Biochemist: The target is a bacterial DUF4258 domain-containing protein, possibly just one domain of it, and the binder is a nanobody.

Target sequence: MKRQRWPEWWDWELELSPHLFKRMVDRGFSELDLRMMLEHSRGYRPDIVEGQWVIVTSHRRRTWEVIVEPDFDAERLVVITAYPCWES

Starting nanobody: QVQLVETGGGLVQAGGSLRLSCVASGGTSSIKTIGWFRQAPGKERDFVAGIFWYDSSTYYQDSVKGRFTISRDNAKNTVYLQMNSLKPEDTAVYYCKALVRASGGSGDVEDVWGRGTLVTVSS

Folding the sequences together gives this model.
Amino acid sequence: MKRQRWPEWWDWELELSPHLFKRMVDRGFSELDLRMMLEHSRGYRPDIVEGQWVIVTSHRRRTWEVIVEPDFDAERLVVITAYPCWES
Amino acid sequence: QVQLVETGGGLVQAGGSLRLSCVASGGTSSIKTIGWFRQAPGKERDFVAGIFWYDSSTYYQDSVKGRFTISRDNAKNTVYLQMNSLKPEDTAVYYCKALVRASGGSGDVEDVWGRGTLVTVSS
Repeated sequence: MKRQRWPEWWDWELELSPHLFKRMVDRGFSELDLRMMLEHSRGYRPDIVEGQWVIVTSHRRRTWEVIVEPDFDAERLVVITAYPCWES
Repeated sequence: QVQLVETGGGLVQAGGSLRLSCVASGGTSSIKTIGWFRQAPGKERDFVAGIFWYDSSTYYQDSVKGRFTISRDNAKNTVYLQMNSLKPEDTAVYYCKALVRASGGSGDVEDVWGRGTLVTVSS
């Protein structure tokens, strides 16, 4: 059985990047969907871009990934983008 | 920059097997997922199977579970779709798709598609 411990930045206030709003339209998710995806996340890993993290979650019965960047100076979690692992 | 090439399509009898290959080249360290999709004539393109690049975990459309297996050979940058117990309704053009982390600092993810390979299952 795998156990997941969330990092200290997990509870920080979200900051939504300007590009994220375009992706909400293009990929069909709302800010509420995003908050639910983060709340019900299954795990996380470092991203290829240093300082960023990939959060693994589900939305509409599909696996999604949400890319975030903790801002330690502001104590905010910047949401960079989100995408399904496959389209419907 | 990432490019995908599918091979392995062809004509096969119902109940038979085929293995499709998707060879990835260029910037392959930027790949987040690779998946197989299929499109029958007059139908929308449908998800078939996918694999996470990071941990190689796999996902399948319900209609293919138990019959199809997606797998990966990291040394060859190749993803396979082993298709067993083929049915006429599996007839379609099969496409490989990658989700690739874009360059340029926004951190966005973009789709890359292969050209497709035709699979025909005869009764």

Where is the site?

Structural biologist: It spans the target's helical His19, Arg23 and Arg27, strands bearing Arg45, Glu65 and Tyr83, and the loop stretches Asp47 to Val49 and Cys85 to Ser88. Numbering is sequential along each chain, with no antibody scheme. Every structure and outcome here is predicted rather than measured.

Biochemist: Each variant is compared with the parent, the best design so far. What do p.Tyr59Thr and p.Asp108Ile do to the starting nanobody?

Structural biologist: Tyr59 in CDR2 rests on target Trp86, while Asp108 in CDR3 forms salt bridges with target Arg23 and Arg27 and a hydrogen bond to Thr81. The variant scores far below the parent, with no reliable placement. Losing either the aromatic contact or the charge pairing could explain it.

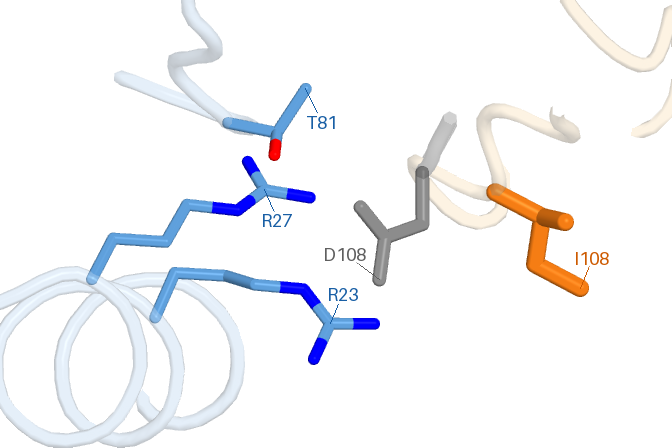
Binder p.Asp108Ile near target Arg23, Arg27 and Thr81, with the old side chain gray, the new one orange and target residues blue. In every panel, a dashed line is a polar contact in that particular model; only those that persist from model to model count as bonds in the text.

Biochemist: What about p.Ser29Met with p.Val109Trp?

Structural biologist: Ser29 in CDR1 grazes target Ile48, and Val109 in CDR3 sits against target Tyr83. The pair is computed to be strongly unfavorable, and no convincing complex emerges. Tryptophan may be too bulky there, though methionine could contribute.

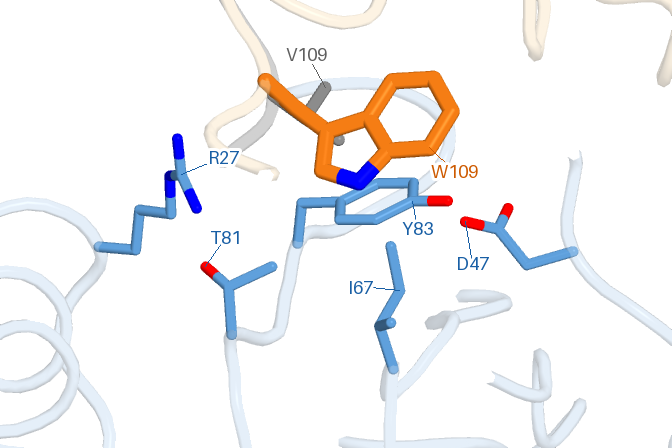
Binder p.Val109Trp, overlaid on the parent's pose, near target Arg27, Thr81 and Tyr83.

Biochemist: And p.Phe52Leu with p.Ser103Pro?

Structural biologist: Phe52 in CDR2 lies against target Thr63, Glu65 and Cys85; Ser103 in CDR3 has no lasting contact. This variant greatly outperforms the parent in silico and replaces it. Leu52 keeps the Cys85 contact, and Pro103 meets target Val49. Proline may stiffen the loop while adding nonpolar contact, but the two effects cannot be separated.

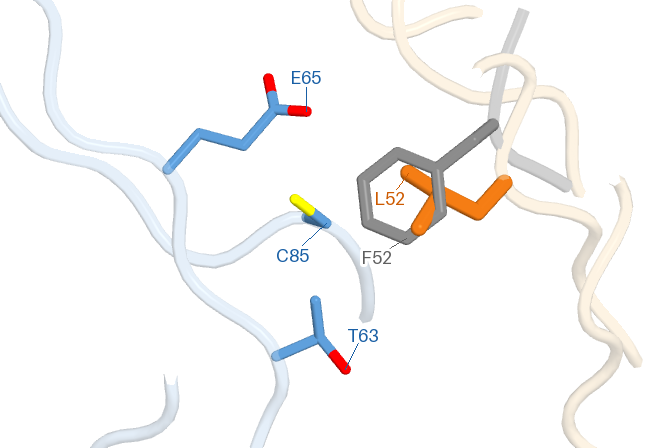
Binder p.Phe52Leu beside target Thr63, Glu65 and Cys85.

Biochemist: How does p.Lys32Arg fare?

Structural biologist: Lys32 in CDR1 pairs with target Asp47, near the like-charged Arg45. The substitution is expected to help and is carried forward. Arginine keeps the salt bridge and both stacks against and hydrogen-bonds to target Tyr83, probably because its broad guanidinium group can engage several partners. Binder Asp55 also gains a salt bridge to target Arg42.

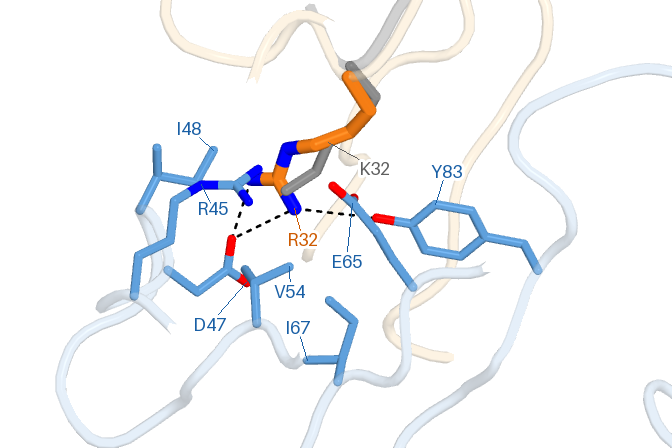
Binder p.Lys32Arg among target Arg45, Asp47, Glu65 and Tyr83.

Biochemist: What happens with p.Ser29Val and p.Thr33Ala?

Structural biologist: Ser29 brushes target Ile48, while Thr33 in CDR1 touches target Cys85 and hydrogen-bonds to its backbone. The variant ranks lower, so the parent stays. Val29 remains peripheral, and Ala33 keeps the contact without the hydrogen bond, making the missing hydroxyl a plausible cause.

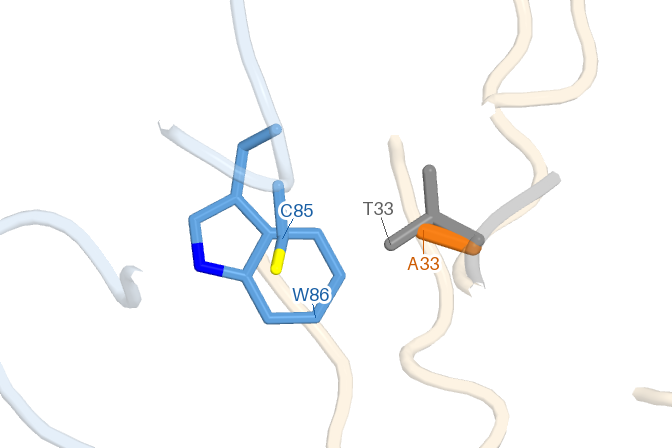
Binder p.Thr33Ala beside target Cys85 and Trp86.

Biochemist: And p.Ser106Leu alone?

Structural biologist: Ser106 in CDR3 leans on target His19. The variant scores about level with the parent and is not kept. Leucine only skims His19, while binder Asp108 gains a hydrogen bond to that histidine and loses packing against target Arg23. Those shifts may cancel out.

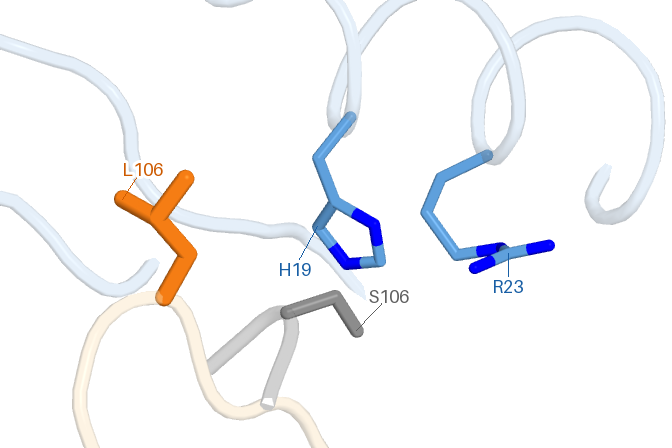
Binder p.Ser106Leu near target His19 and Arg23.

Biochemist: What of p.Arg32Lys with p.Ser106Thr?

Structural biologist: Arg32 engages target Asp47 and Tyr83, and Ser106 touches target His19. Together the substitutions are expected to hurt. Thr106 still meets His19, but Lys32 holds Asp47 without Tyr83. That fits the earlier comparison favoring arginine.

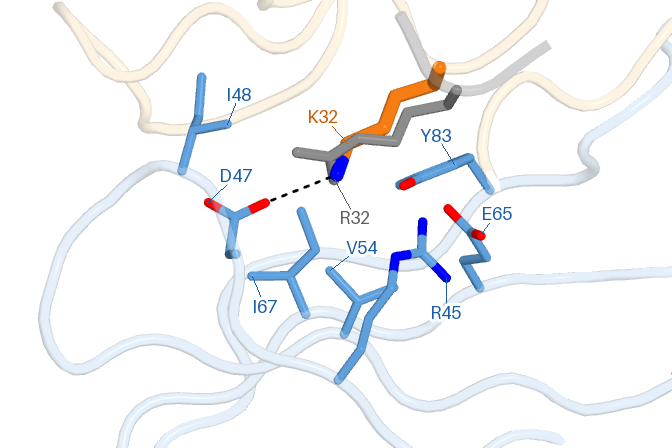
Binder p.Arg32Lys among target Arg45, Asp47, Glu65 and Tyr83.

Biochemist: How about p.Ser30Gly with p.Gly50Trp?

Structural biologist: Ser30 in CDR1 hardly reaches target Ile48, and Gly50 in CDR2 hardly reaches target Trp86. The combination is computed to be favorable and becomes the parent. Gly30 stays marginal, while Trp50 settles against Trp86, plausibly filling a gap with aromatic surface, though neither substitution is isolated. Binder Leu99 gains target Cys85, and framework Phe47 shifts from target Glu87 to Ser88.

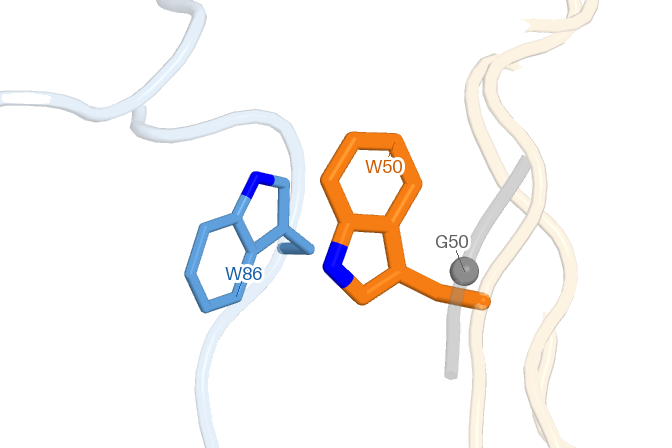
Binder p.Gly50Trp beside target Trp86.

Biochemist: What follows from p.Trp50Phe and p.Arg101Asp?

Structural biologist: Trp50 contacts target Trp86. Arg101 in CDR3 forms a salt bridge with target Asp47, hydrogen-bonds to Gln52 and lies along Ile48 and Ile67. The variant ranks far lower, without a dependable binding mode. An aspartate facing Asp47 would probably be repelled, and the smaller ring at 50 may add to the cost.

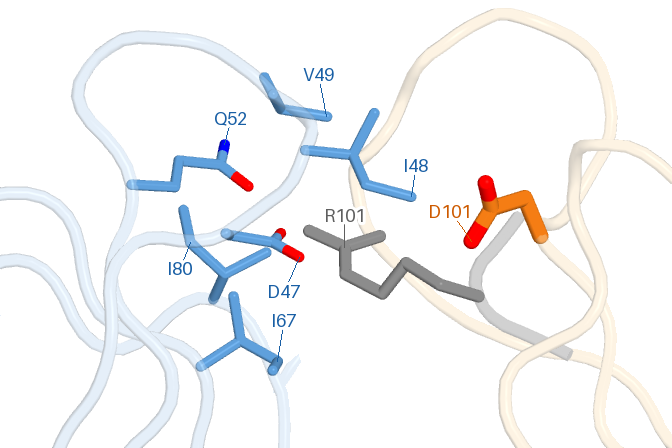
Binder p.Arg101Asp near target Asp47, Ile48, Gln52 and Ile67.

Biochemist: And p.Gly30Leu?

Structural biologist: Gly30 makes only glancing contact with target Ile48. With leucine, the design underperforms in silico. Leu30 does reach Ile48, but binder Arg101 loses that residue, and binder Arg32 loses its packing against target Tyr83. The new contact seems to displace more useful ones.

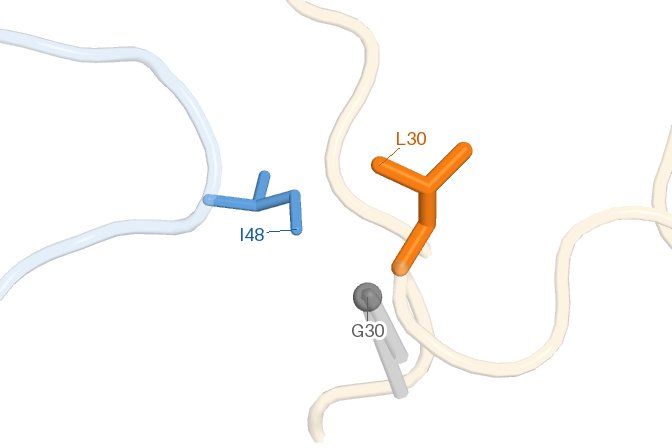
Binder p.Gly30Leu beside target Ile48.

Biochemist: What do p.Arg32Met and p.Ser106Gly give?

Structural biologist: In this parent, Arg32 pairs with both Asp47 and Glu65 of the target and still holds Tyr83; Ser106 meets target His19. The variant scores below the parent. Met32 touches target Val54 instead, and Gly106 only brushes target His19 and Ile80. Methionine cannot form salt bridges, which likely matters between two acids.

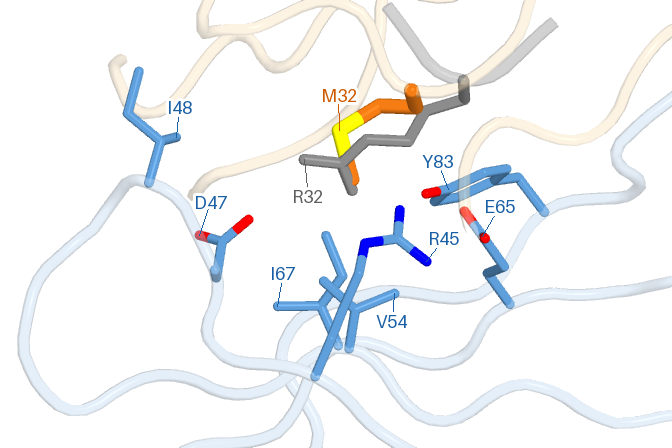
Binder p.Arg32Met among target Asp47, Val54, Glu65 and Tyr83.

Biochemist: And p.Leu52Phe with p.Asp55Tyr?

Structural biologist: Leu52 now sits against target Thr63 and Cys85, while Asp55 in CDR2 has no steady partner. This pair is computed to be unfavorable. Phe52 keeps the same contacts. Tyr55 hydrogen-bonds to target Arg45 and covers Val56, which binder Tyr54 loses, so the rings may compete.

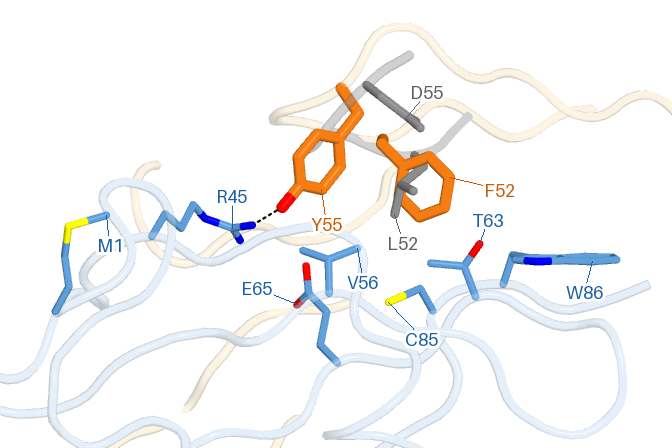
Binder p.Leu52Phe and p.Asp55Tyr near target Arg45, Val56, Thr63 and Cys85.

Biochemist: What about p.Arg32Gln with p.Arg101Met?

Structural biologist: Both arginines pair with target Asp47, with Arg32 also reaching target Glu65 and Tyr83, and Arg101 target Gln52, Ile48 and Ile67. The variant underperforms severely in silico, and its position on the target is uncertain. Neutralizing both presumably leaves the acidic patch without a countercharge.

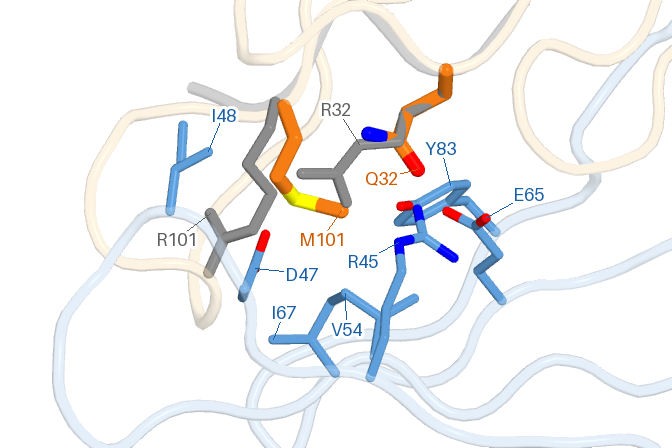
Binder p.Arg32Gln and p.Arg101Met, overlaid on the parent's pose, near target Asp47, Glu65, Ile67 and Tyr83.

Biochemist: How does p.Asp55Phe do by itself?

Structural biologist: Asp55 has no consistent target contact in the parent. The substitution is expected to hurt. Phe55 takes target Val56 and binder Tyr54 loses it, just as with tyrosine at 55. A ring here appears to trade contacts while giving up a charge suited to nearby target arginines.

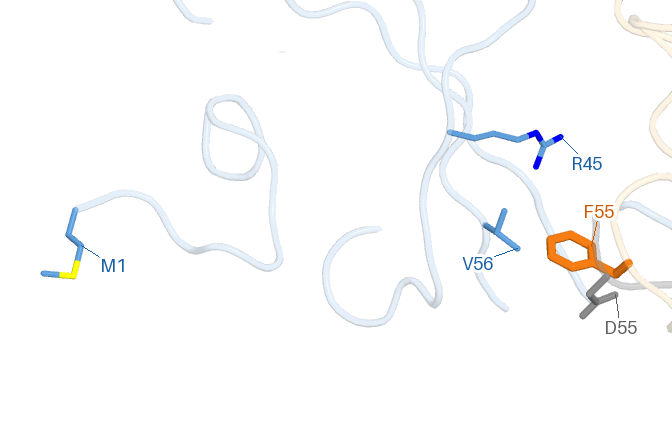
Binder p.Asp55Phe near target Arg45 and Val56.

Biochemist: And p.Trp50Gly with p.Val109Ile?

Structural biologist: Trp50 lies against target Trp86, and Val109 against target Tyr83. The parent ranks higher than this variant. Ile109 retains its contact, but Gly50 scarcely reaches Trp86, and binder Arg32 loses its salt bridge to target Glu65. Removing the indole may loosen the interface, although isoleucine could share the blame.

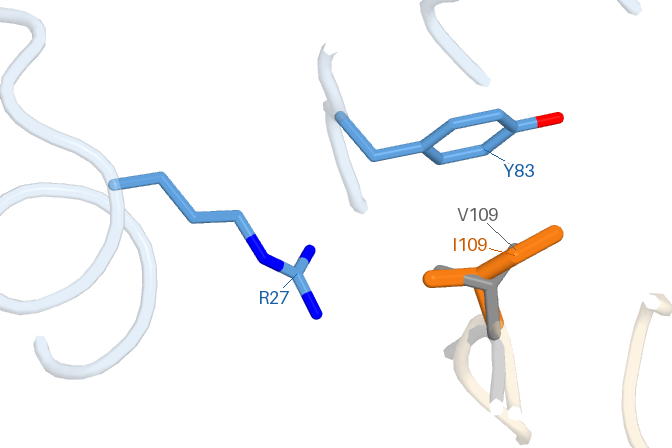
Binder p.Val109Ile near target Arg27 and Tyr83.

Biochemist: What comes of p.Arg101Lys and p.Pro103Gly?

Structural biologist: Arg101 engages target Asp47, Gln52, Ile48 and Ile67, while Pro103 rests on target Val49. The variant scores below the parent. Lys101 preserves the salt bridge and hydrogen bond but loses both isoleucines, and Gly103 largely lets go of Val49. Charge alone seems insufficient; nonpolar contact and loop stiffness probably count too.

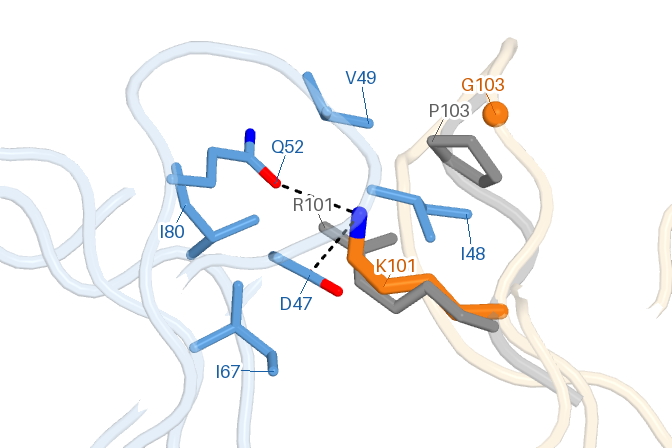
Binder p.Arg101Lys and p.Pro103Gly near target Asp47, Ile48, Val49, Gln52 and Ile67.

Biochemist: And p.Trp50Gly with p.Leu99Thr?

Structural biologist: Trp50 covers target Trp86, and Leu99 in CDR3 spans target Tyr83 and Cys85. The pair is computed to be strongly unfavorable. Gly50 has no stable contact, and Thr99 keeps only Tyr83. The drop exceeds that of the other Gly50 variant, suggesting that Leu99's nonpolar bulk matters as well.

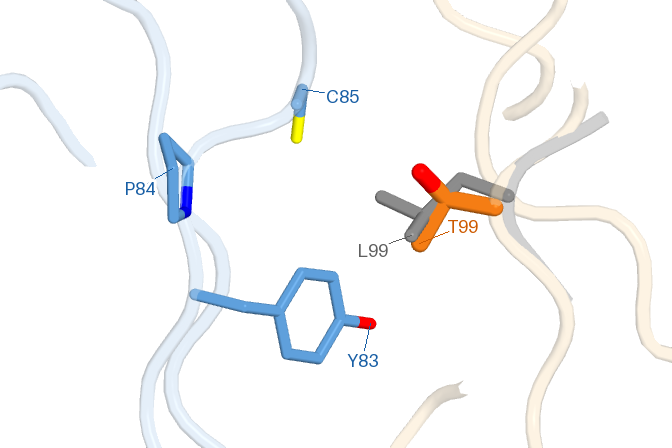
Binder p.Leu99Thr beside target Tyr83, Pro84 and Cys85.

Biochemist: Which design is best overall?

Structural biologist: The one carrying p.Ser30Gly, p.Lys32Arg, p.Gly50Trp, p.Phe52Leu and p.Ser103Pro. It ranks far higher than the start, with a confidently predicted interface.

Final nanobody: QVQLVETGGGLVQAGGSLRLSCVASGGTSGIRTIGWFRQAPGKERDFVAWILWYDSSTYYQDSVKGRFTISRDNAKNTVYLQMNSLKPEDTAVYYCKALVRAPGGSGDVEDVWGRGTLVTVSS

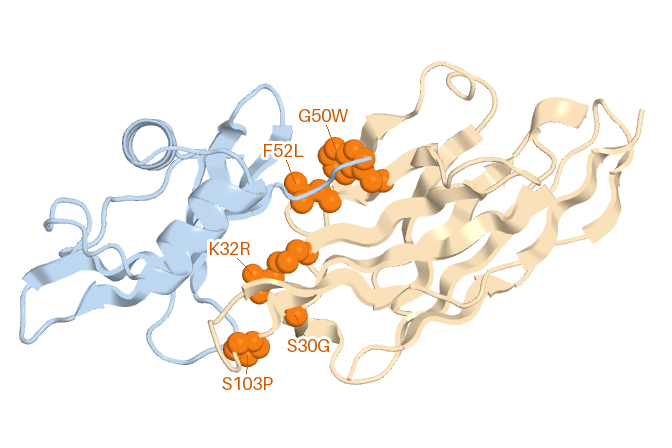
The final complex, with the target pale blue, the binder pale orange and side chains that differ from the start as orange spheres.

Biochemist: So what does this target want from a binder?

Structural biologist: The predictions favor arginines at binder positions 32 and 101, which meet the acidic patch around target Asp47 while also lying against Tyr83 and the isoleucines, respectively. They favor Asp108 facing target Arg23 and Arg27, and aromatic Trp50 and Tyr59 against target Trp86. Compact nonpolar residues fill in: Leu52 and Leu99 at target Cys85, Val109 at Tyr83 and Pro103 at Val49, with binder Thr33 supplying a hydrogen bond to the Cys85 backbone. Much of this rests on paired substitutions, so individual contributions are inferred.

The predictions argue against removing or reversing those charges, shrinking positions 50 and 99, or putting tryptophan at 109. They also disfavor leucine at 30 and aromatic rings at 55, where a new contact comes at a neighbor's expense.